Designing a minibinder against ribosomal protein bL19 from Thermus

The target is bL19, a protein of the large ribosomal subunit from the bacterium Thermus, and the chain used here may be one domain of it. In the ribosome it sits near the interface between the two subunits. The binder is a single chain of 85 residues. Everything below is computed: the structures are predicted, and each judgement about binding comes from scoring those predicted complexes, not from an experiment.

Target sequence: MNRGALIKLVESRYVRTDLPEFRPGDTVRVSYKVKEGNRTRIQDFEGIVIRIRRNGFNTTFTVRKVSYGVGVERIFPLHSPLIQKIDIVQRGRARRAKLYFIRNLSDREIRRKLRADRKRIDQDRAAERAAKEEAQKAQEPKASQE

Starting binder sequence: MKILREYIKTFKSGLILYIVLYDDDGDIYIFVKVTNKNGEVIDKFLWMFPEDDDDDDDDDYYWDYDFFFDTYVEMFVDVLEELDQ

Predicted starting complex, target first:
Amino acid sequence: MNRGALIKLVESRYVRTDLPEFRPGDTVRVSYKVKEGNRTRIQDFEGIVIRIRRNGFNTTFTVRKVSYGVGVERIFPLHSPLIQKIDIVQRGRARRAKLYFIRNLSDREIRRKLRADRKRIDQDRAAERAAKEEAQKAQEPKASQE
Amino acid sequence: MKILREYIKTFKSGLILYIVLYDDDGDIYIFVKVTNKNGEVIDKFLWMFPEDDDDDDDDDYYWDYDFFFDTYVEMFVDVLEELDQ
């Protein structure tokens, strides 16, 4: 067996292509699997992407939220099978790739610095309409026959 | 070197998977090794968790090492169980 062949197989099997593209400044909701005793649960973490550290298969991203007045941050491995899905809640316009400065800002100041990215929001809505229309065409073979 | 978590599993093929999360002088690593029934190393890799961001004054970040460890365990167990077929 060639050295590295198993590692490459694992990476090729688990690379994620089903996740949306997002950038620092976007608000995302990460749904991920958590084991609690004998159970596996889906838990959500919704917040602003403040950092994406690109490193091929080992790419990570950091999400920050304020929960009951306390800042909470998590770093996620992008290609983990434990991530069930990532939803884009809002596209934000950021001038920097690293948004650590928002840790010291109020909600009002954050909204001012991370204004909605109208262009990408409109692109998302157009893509959603196109995908919905394509799915409806796939589900209507009997209707078109009639 | 301080071992934080370990995982070991022997598969029907005779392959043995070993995964360890460890701390070496403050640097955190995940090491993966697969050996056959004869003790020969089939594959291995070492991953060091990325360190600081050197262009900002803000250097706080929090790794959930258990989530990353569980990720590697799930991926490798799944692949090796498939190879048992």

The site on bL19 has three parts. One is a helical stretch near the start of the chain, with L6, I7, L9 and V10 offering greasy surface and R13 a positive charge. The second is a set of strands and loops where Y32, T60, I75, F76, P77, P81 and L82 form a largely apolar patch, with N58 and S80 as polar points within it. The third is strongly basic: R51, R53, K98 and R103, with Y100 among them.

The starting binder meets these with three elements. On its strands, V34 and F45 rest against the target's L6 and I7, while the side chain of D43 hydrogen-bonds to the target backbone from G4 to I7. A loop rich in aspartate faces the basic region, where D53 and D55 form salt bridges with K98. The long helix 1 supplies most of the rest: W63, F67, F68 and M75 cover apolar surface, T71 hydrogen-bonds to S80, Y72 to N58, and D78 and E82 pair with R13. Each variant below is compared with the reference, meaning the best design up to that point.

The first variant carries Y72W, on helix 1, and by the score it is level with the reference, which stays in place. In the reference, Y72 hydrogen-bonds to the target's N58; W72 only grazes that residue. Elsewhere the binder's D59 gains a salt bridge with R103. The lost hydrogen bond probably matters little by itself, or is offset by the new charge pair.

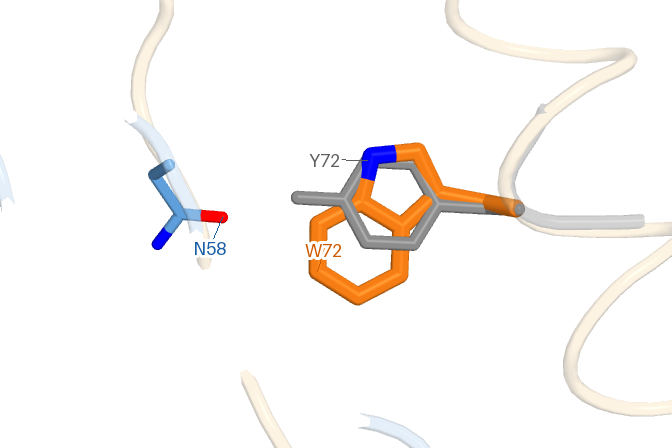
Close-up of Y72W, with the old side chain in gray, the new one in orange and the target's N58 in blue. These views use one predicted model apiece and draw its polar contacts as dashes; the text goes by what most predictions agree on, which may be fewer bonds.

Next is F67N, also on helix 1. This variant is far less likely to bind, by the model, and the reference is kept. F67 lies against the target's Y32, P77 and L82, whereas N67 cannot be placed with any confidence. The likely reason is polarity: asparagine is smaller than phenylalanine and carries an amide, which gains little from apolar neighbors.

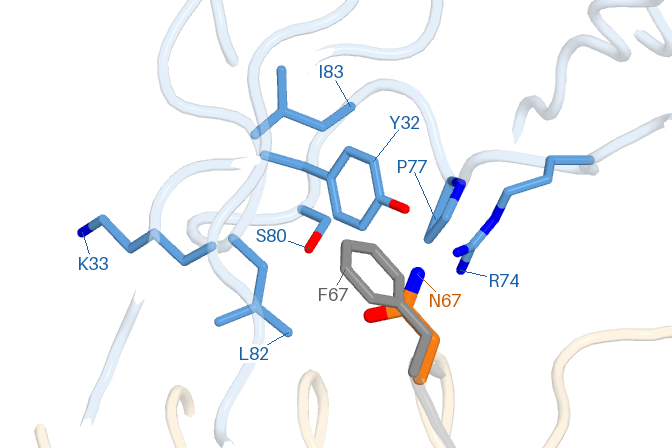
Close-up of F67N with the target's Y32, K33, R74, P77, S80, L82 and I83.

The following variant joins D43E on strand 4 with P50E in the loop after it. It is predicted to bind about as well as the reference, so nothing is carried forward. The side chain of D43 hydrogen-bonds to the target backbone at G4, A5, L6 and I7; that of E43 keeps only the bond at G4, though it still lies against G4, L6 and I7. P50 covers part of R53, and E50 scarcely reaches it. L83 gains contact with L9, while Y61 loses I75 and W63 loses T60. Glutamate has the same charge as aspartate but is longer, which may be why E43 holds the backbone less completely. The pair cannot be separated, so small effects could be cancelling.

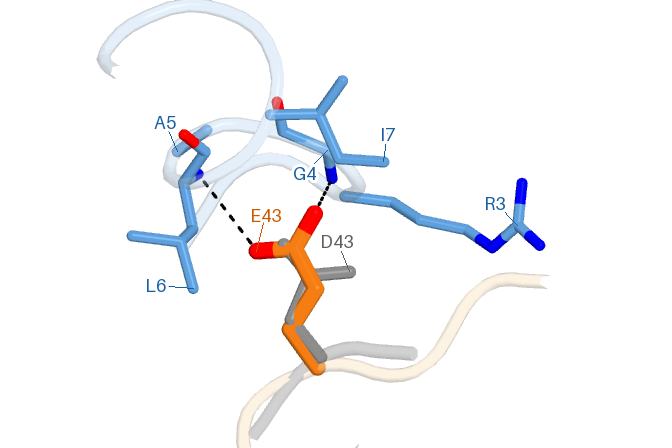
Close-up of D43E, the old binder laid onto the new pose, with the target's R3, G4, A5, L6 and I7.

F67Y + T71S changes two helix 1 positions that face the apolar patch and S80. The variant is inferior by the score, and the reference stands. F67 had contacted Y32, P77 and L82, and T71 had hydrogen-bonded to S80; neither Y67 nor S71 is confidently positioned. Tyrosine keeps the aromatic ring but adds a hydroxyl, which may be unwelcome among apolar side chains. Because the two mutations come together, the blame cannot be assigned from this variant alone.

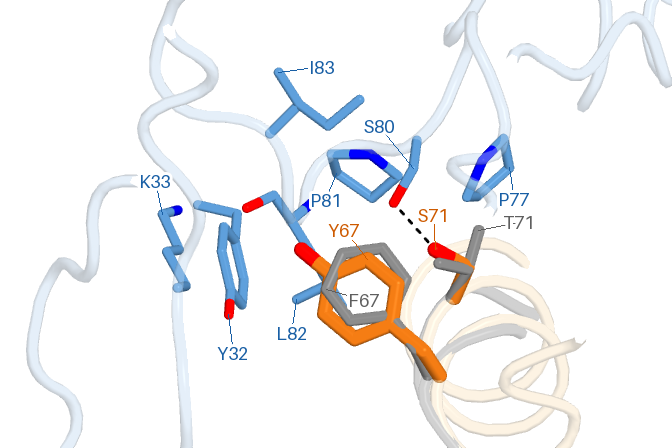
Close-up of F67Y and T71S with the target's Y32, K33, P77, S80, P81, L82 and I83.

P50E + F67L + T71S returns to the same two helix positions and adds the loop mutation seen earlier. It is predicted to bind better, and it becomes the new reference. L67 contacts F76, P77 and L82, and S71 keeps the hydrogen bond to S80 that T71 made. E50 has no steady contact with the target, where P50 had rested on R53. Leucine is smaller than phenylalanine yet still fully apolar, which plausibly suits this patch. Which of the three mutations helps is not resolved, but S71 is evidently compatible with a good score.

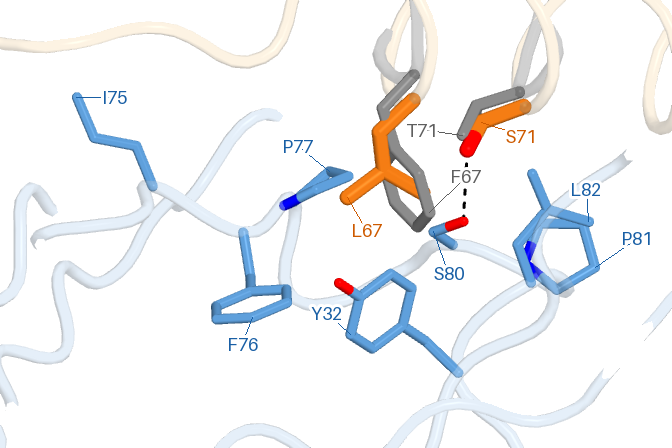
Close-up of F67L and T71S with the target's Y32, I75, F76, P77, S80, P81 and L82.

S71N tests a larger polar side chain at the position facing S80. By the model this variant is less likely to bind, and S71 remains. The contacts do not show why: N71 still hydrogen-bonds to S80 and even touches it more closely than S71 does. Asparagine's extra bulk may be a poor fit here, but that is only an inference.

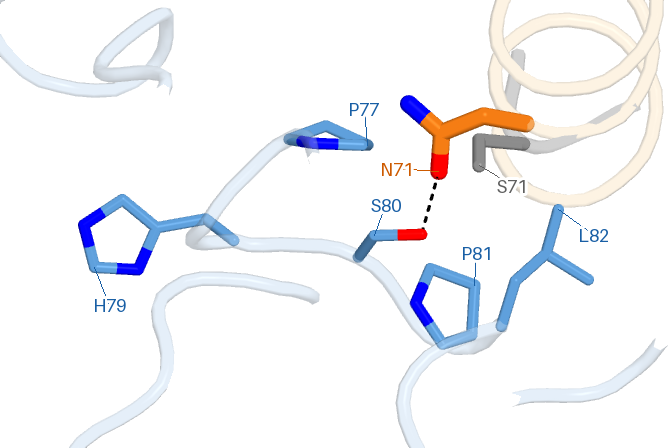
Close-up of S71N with the target's P77, H79, S80, P81 and L82.

F68L trims an aromatic residue on helix 1. The change is neutral by the score, and F68 stays in the reference. F68 spans T60, I75, F76 and P77, while L68 keeps only P77. Around it, F49 picks up T60, S71 rests on S80 and V79 reaches R13; in exchange D43 loses its hydrogen bond to the backbone of I7, W63 loses T60 and F76 loses I7. Leucine is smaller but still apolar, and the contacts gained elsewhere may make up for its shorter reach.

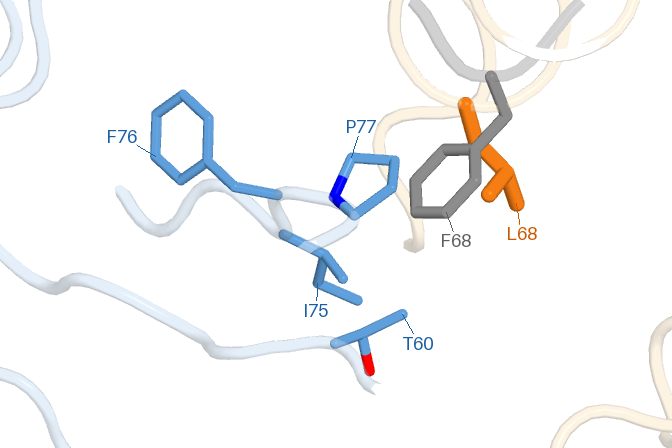
Close-up of F68L with the target's T60, I75, F76 and P77.

D57N removes one negative charge from the acidic loop. The variant is superior by the score and becomes the reference. D57 has no steady contact with the target, and N57 does little more than brush R103. Nearby, the backbone of E51 gains a hydrogen bond to R53 and D55 settles against Y100, while W63 gives up T60. One possible explanation is that one charge fewer eases repulsion in a loop crowded with aspartates.

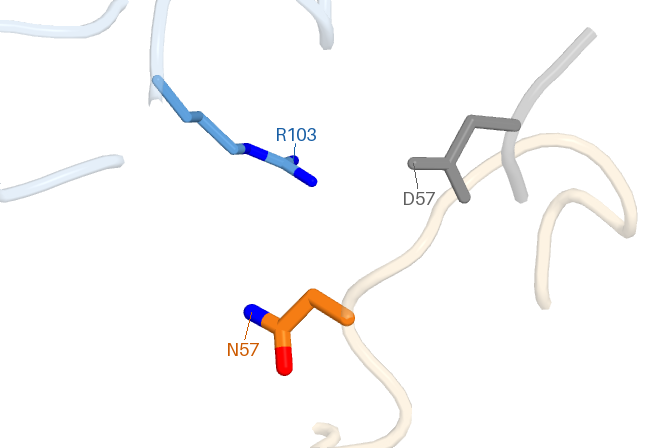
Close-up of D57N, the old binder laid onto the new pose, with the target's R103.

D60P falls near the beginning of helix 1. It is predicted to stabilize the complex, and it is carried forward. Neither D60 nor P60 has a steady contact with the target, so the effect is not a direct one. The visible gains are nearby: N57 hydrogen-bonds to E73, and Y62 touches T62. Proline is more rigid than aspartate, which may help steady the stretch where loop becomes helix.

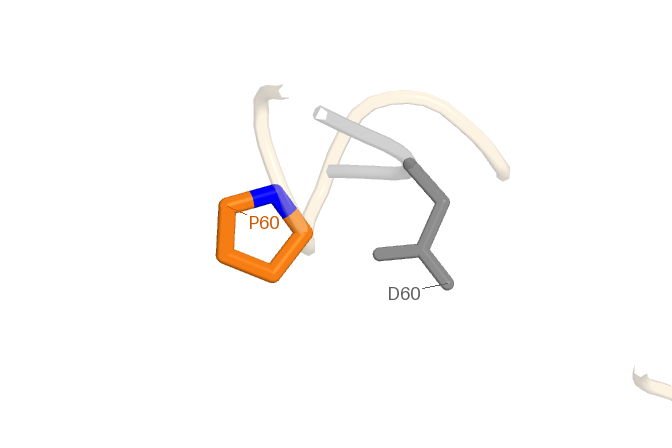
Close-up of D60P, the old binder laid onto the new pose, with no target residue close enough to be drawn.

D70E lengthens an acidic side chain on helix 1. This variant is predicted to bind worse, and D70 is retained. D70 scarcely meets L82, whereas E70 forms a salt bridge with the target's K35. W63 also regains T60, but D56 loses its salt bridge with R103 and Y62 loses T62. The new charge pair evidently does not pay for itself in the score, and the contacts explain this only in part.

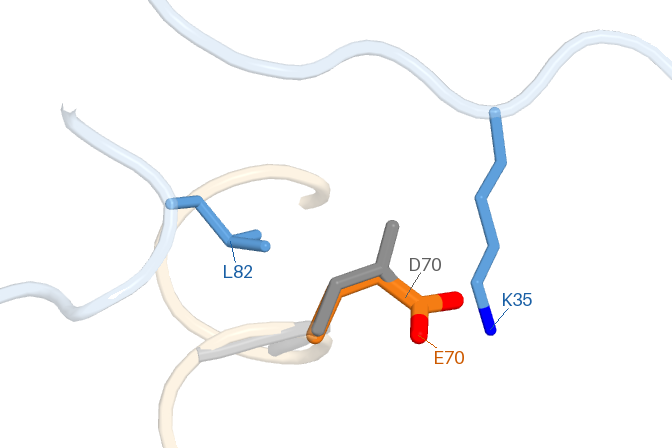
Close-up of D70E with the target's K35 and L82.

S71L puts a large apolar side chain opposite S80. The variant is far inferior by the score, and S71 stays. L71 does find neighbors in P77, S80 and P81, but the hydrogen bond to S80 is gone. In the acidic loop, D52 pairs with R53 and D59 with R64, while D54 loses K98 and D55 loses Y100; W63 gains T60. Leucine has no polar group to offer S80 and is much larger than serine, and either property could account for the drop.

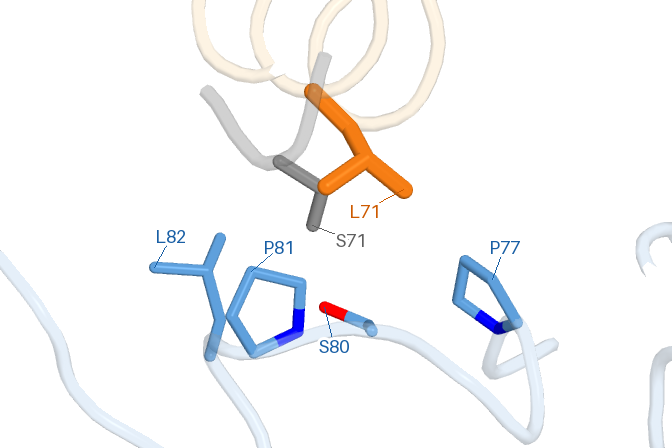
Close-up of S71L with the target's P77, S80, P81 and L82.

Y62F + E82Y alters both ends of helix 1. The pair is predicted to destabilize the complex strongly, and neither mutation is kept. Y62 touches T62, E73 and I75 and shares a backbone-to-backbone hydrogen bond with I75; F62 retains only side-chain contact with I75. E82 forms a salt bridge with R13, which Y82 hardly reaches. D59 gains a salt bridge with R103 and L83 gains L9, but D55 and D56 both lose R103 and N57 loses E73. Tyrosine is uncharged and cannot replace glutamate's salt bridge, a plausible part of the loss, though the share of each mutation is unknown.

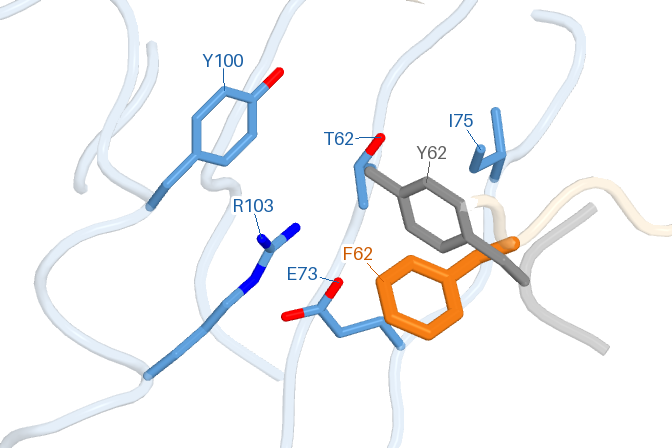
Close-up of Y62F with the target's T62, E73, I75, Y100 and R103.

Y61D + L67R introduces a charge at each of two helix 1 positions. By the model this variant is far less likely to bind, and the reference is unchanged. Y61 has no steady contact at this stage, while L67 touches Y32, F76, P77 and L82. Neither D61 nor R67 is placed with confidence. An arginine's charge is likely to be costly against so apolar a patch, but the two mutations are not tested apart.

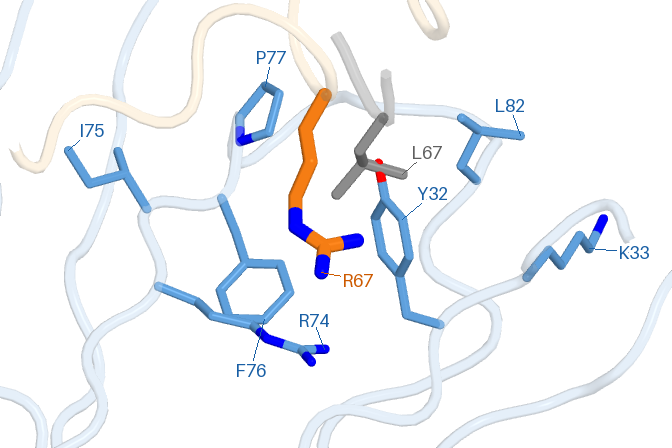
Close-up of L67R with the target's Y32, K33, R74, I75, F76, P77 and L82.

L67M makes a gentler change at the same position. It scores on a par with the reference, so L67 is kept. M67 holds every contact of L67, with Y32, F76, P77 and L82, and adds I83. Both side chains are apolar and of similar size, which fits the even result.

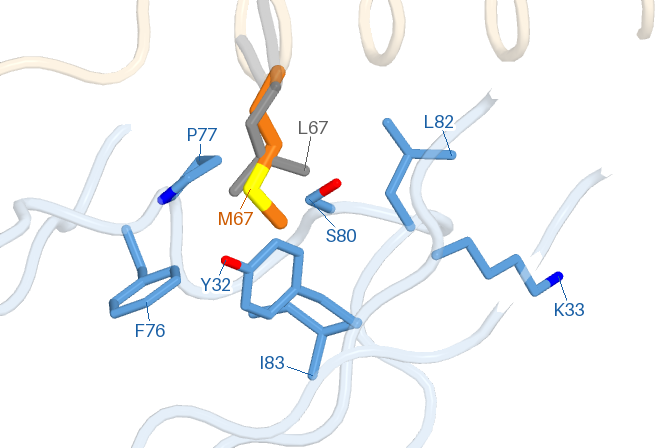
Close-up of L67M with the target's Y32, K33, F76, P77, S80, L82 and I83.

D64M + E74I replaces two acidic residues on helix 1 with apolar ones. The variant is more likely to bind, by the model, and becomes the reference. D64 has only marginal contact with Y32, R74 and I75, while M64 lies against T60 and I75. E74 rests on P81, and I74 covers both P81 and L82. P60 now touches E73 and R74, and D52 pairs with R53; D43 loses contact with I7, D54 with K98 and Y62 with T62. Apolar side chains plausibly suit these neighbors better than charged ones, although the gain belongs to the pair.

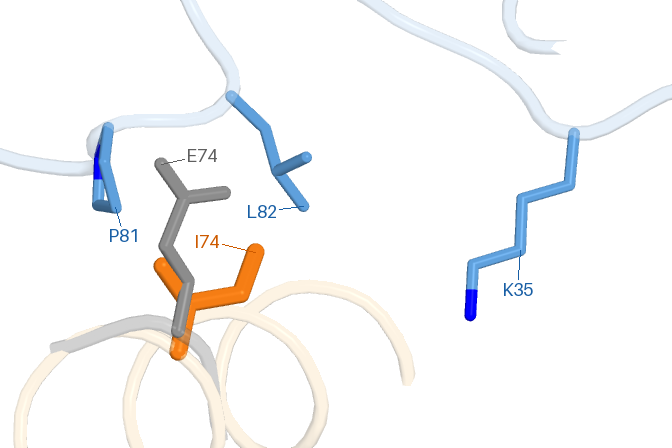
Close-up of E74I with the target's K35, P81 and L82.

L67M + E82D brings methionine back at position 67, now with a shorter acid near the end of the helix. It is superior by the score, and both mutations are carried forward. L67 touches P77 and L82 in this reference, and M67 adds F76. D82 keeps the salt bridge with R13 that E82 made, and V79 now also touches R13. The extra apolar contact may contribute, but L67M alone made no difference in an earlier reference, so the source of the gain stays open.

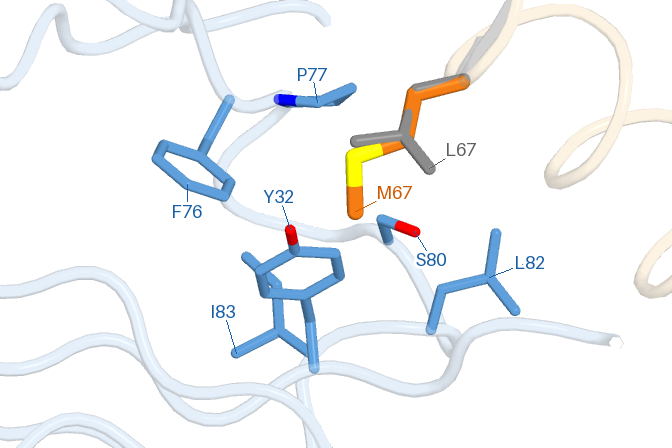
Close-up of L67M with the target's Y32, F76, P77, S80, L82 and I83.

V34L enlarges an apolar residue on strand 3. The model sees no real difference from the reference, and V34 remains. Both side chains rest against L6. W47 gains N55, while D43 loses its hydrogen bond to the backbone of I7. One apolar side chain stands in for another here, consistent with the flat result.

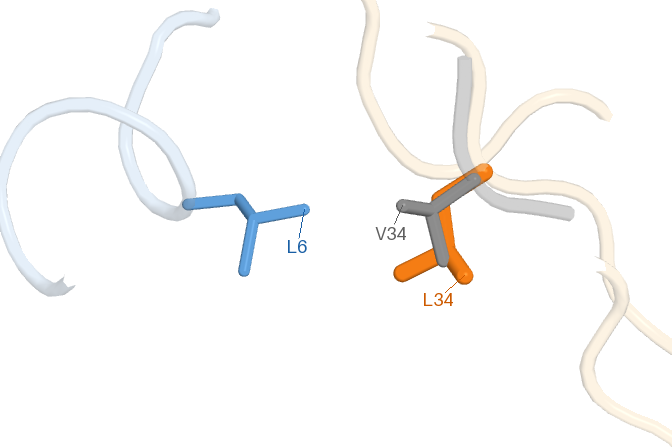
Close-up of V34L with the target's L6.

F68M + D78P changes two more positions on helix 1. It is predicted to bind worse, and the reference holds. F68 touches N58, T60 and P77, and M68 keeps only P77. D78 forms a salt bridge with R13 and a hydrogen bond to Y14; P78 barely meets either residue. E50 exchanges its salt bridge with R53 for a backbone hydrogen bond to the same residue, and L83 loses L9. Proline has no charge to offer R13, which probably hurts, but the effect of F68M is not separated from it.

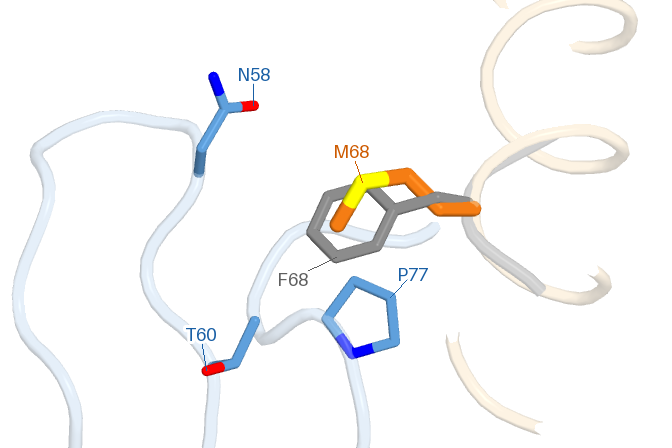
Close-up of F68M with the target's N58, T60 and P77.

The best design overall is therefore the variant that added L67M + E82D. Relative to the start it carries P50E, D57N, D60P, D64M, F67M, T71S, E74I and E82D, and it is predicted to bind far better than the starting design, with a confidently modelled interface.

Final binder sequence: MKILREYIKTFKSGLILYIVLYDDDGDIYIFVKVTNKNGEVIDKFLWMFEEDDDDDNDDPYYWMYDMFFDSYVIMFVDVLEDLDQ

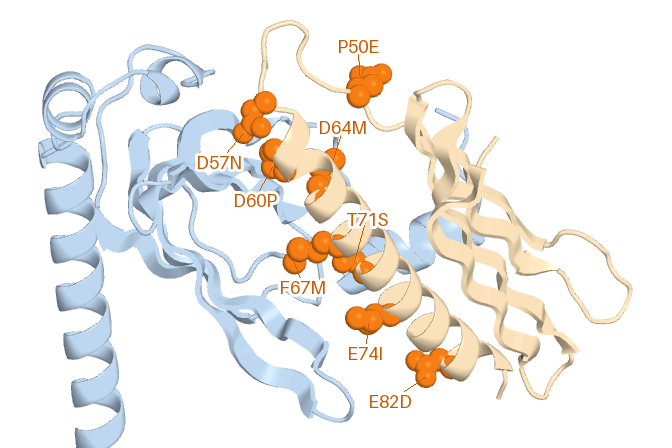
The whole final complex, with the target in pale blue, the binder in pale orange and the side chains that differ from the start as orange spheres.

Taken together, the predictions favor a binder that matches each part of the site in kind. Against the apolar patch around F76, P77 and L82, position 67 wants an uncharged, apolar side chain. Leucine and methionine both serve, asparagine is strongly disfavored, and tyrosine and arginine appear only in losing pairs. Position 68 accepts phenylalanine or leucine equally, with methionine unresolved. Apolar residues at 64 and 74 are favored as a pair.

Opposite S80, position 71 wants something small that can hydrogen-bond. Serine fits well; asparagine is worse despite keeping the bond, and leucine is much worse. At N58, tyrosine and tryptophan at position 72 score alike, so that hydrogen bond looks dispensable.

Around R13, acids at positions 78 and 82 are the safer choice. Aspartate and glutamate both keep the salt bridge at 82, while the variants that remove an acid at either position do worse, each alongside a second mutation. On the strands, D43 holds the target backbone near G4 to I7, with glutamate a tolerable substitute as far as its pairing shows, and V34 needs only to stay apolar against L6.

The basic region around R51, R53, K98 and R103 suits the acidic loop, and in the final model D52, D54, D55 and D56 all form salt bridges there. More charge is not automatically better, though: D57N improves the score, and D70E lowers it while gaining a salt bridge. What to avoid, then, is polarity or charge at position 67, bulk at position 71, and counting a new contact as a gain before the whole complex has been judged.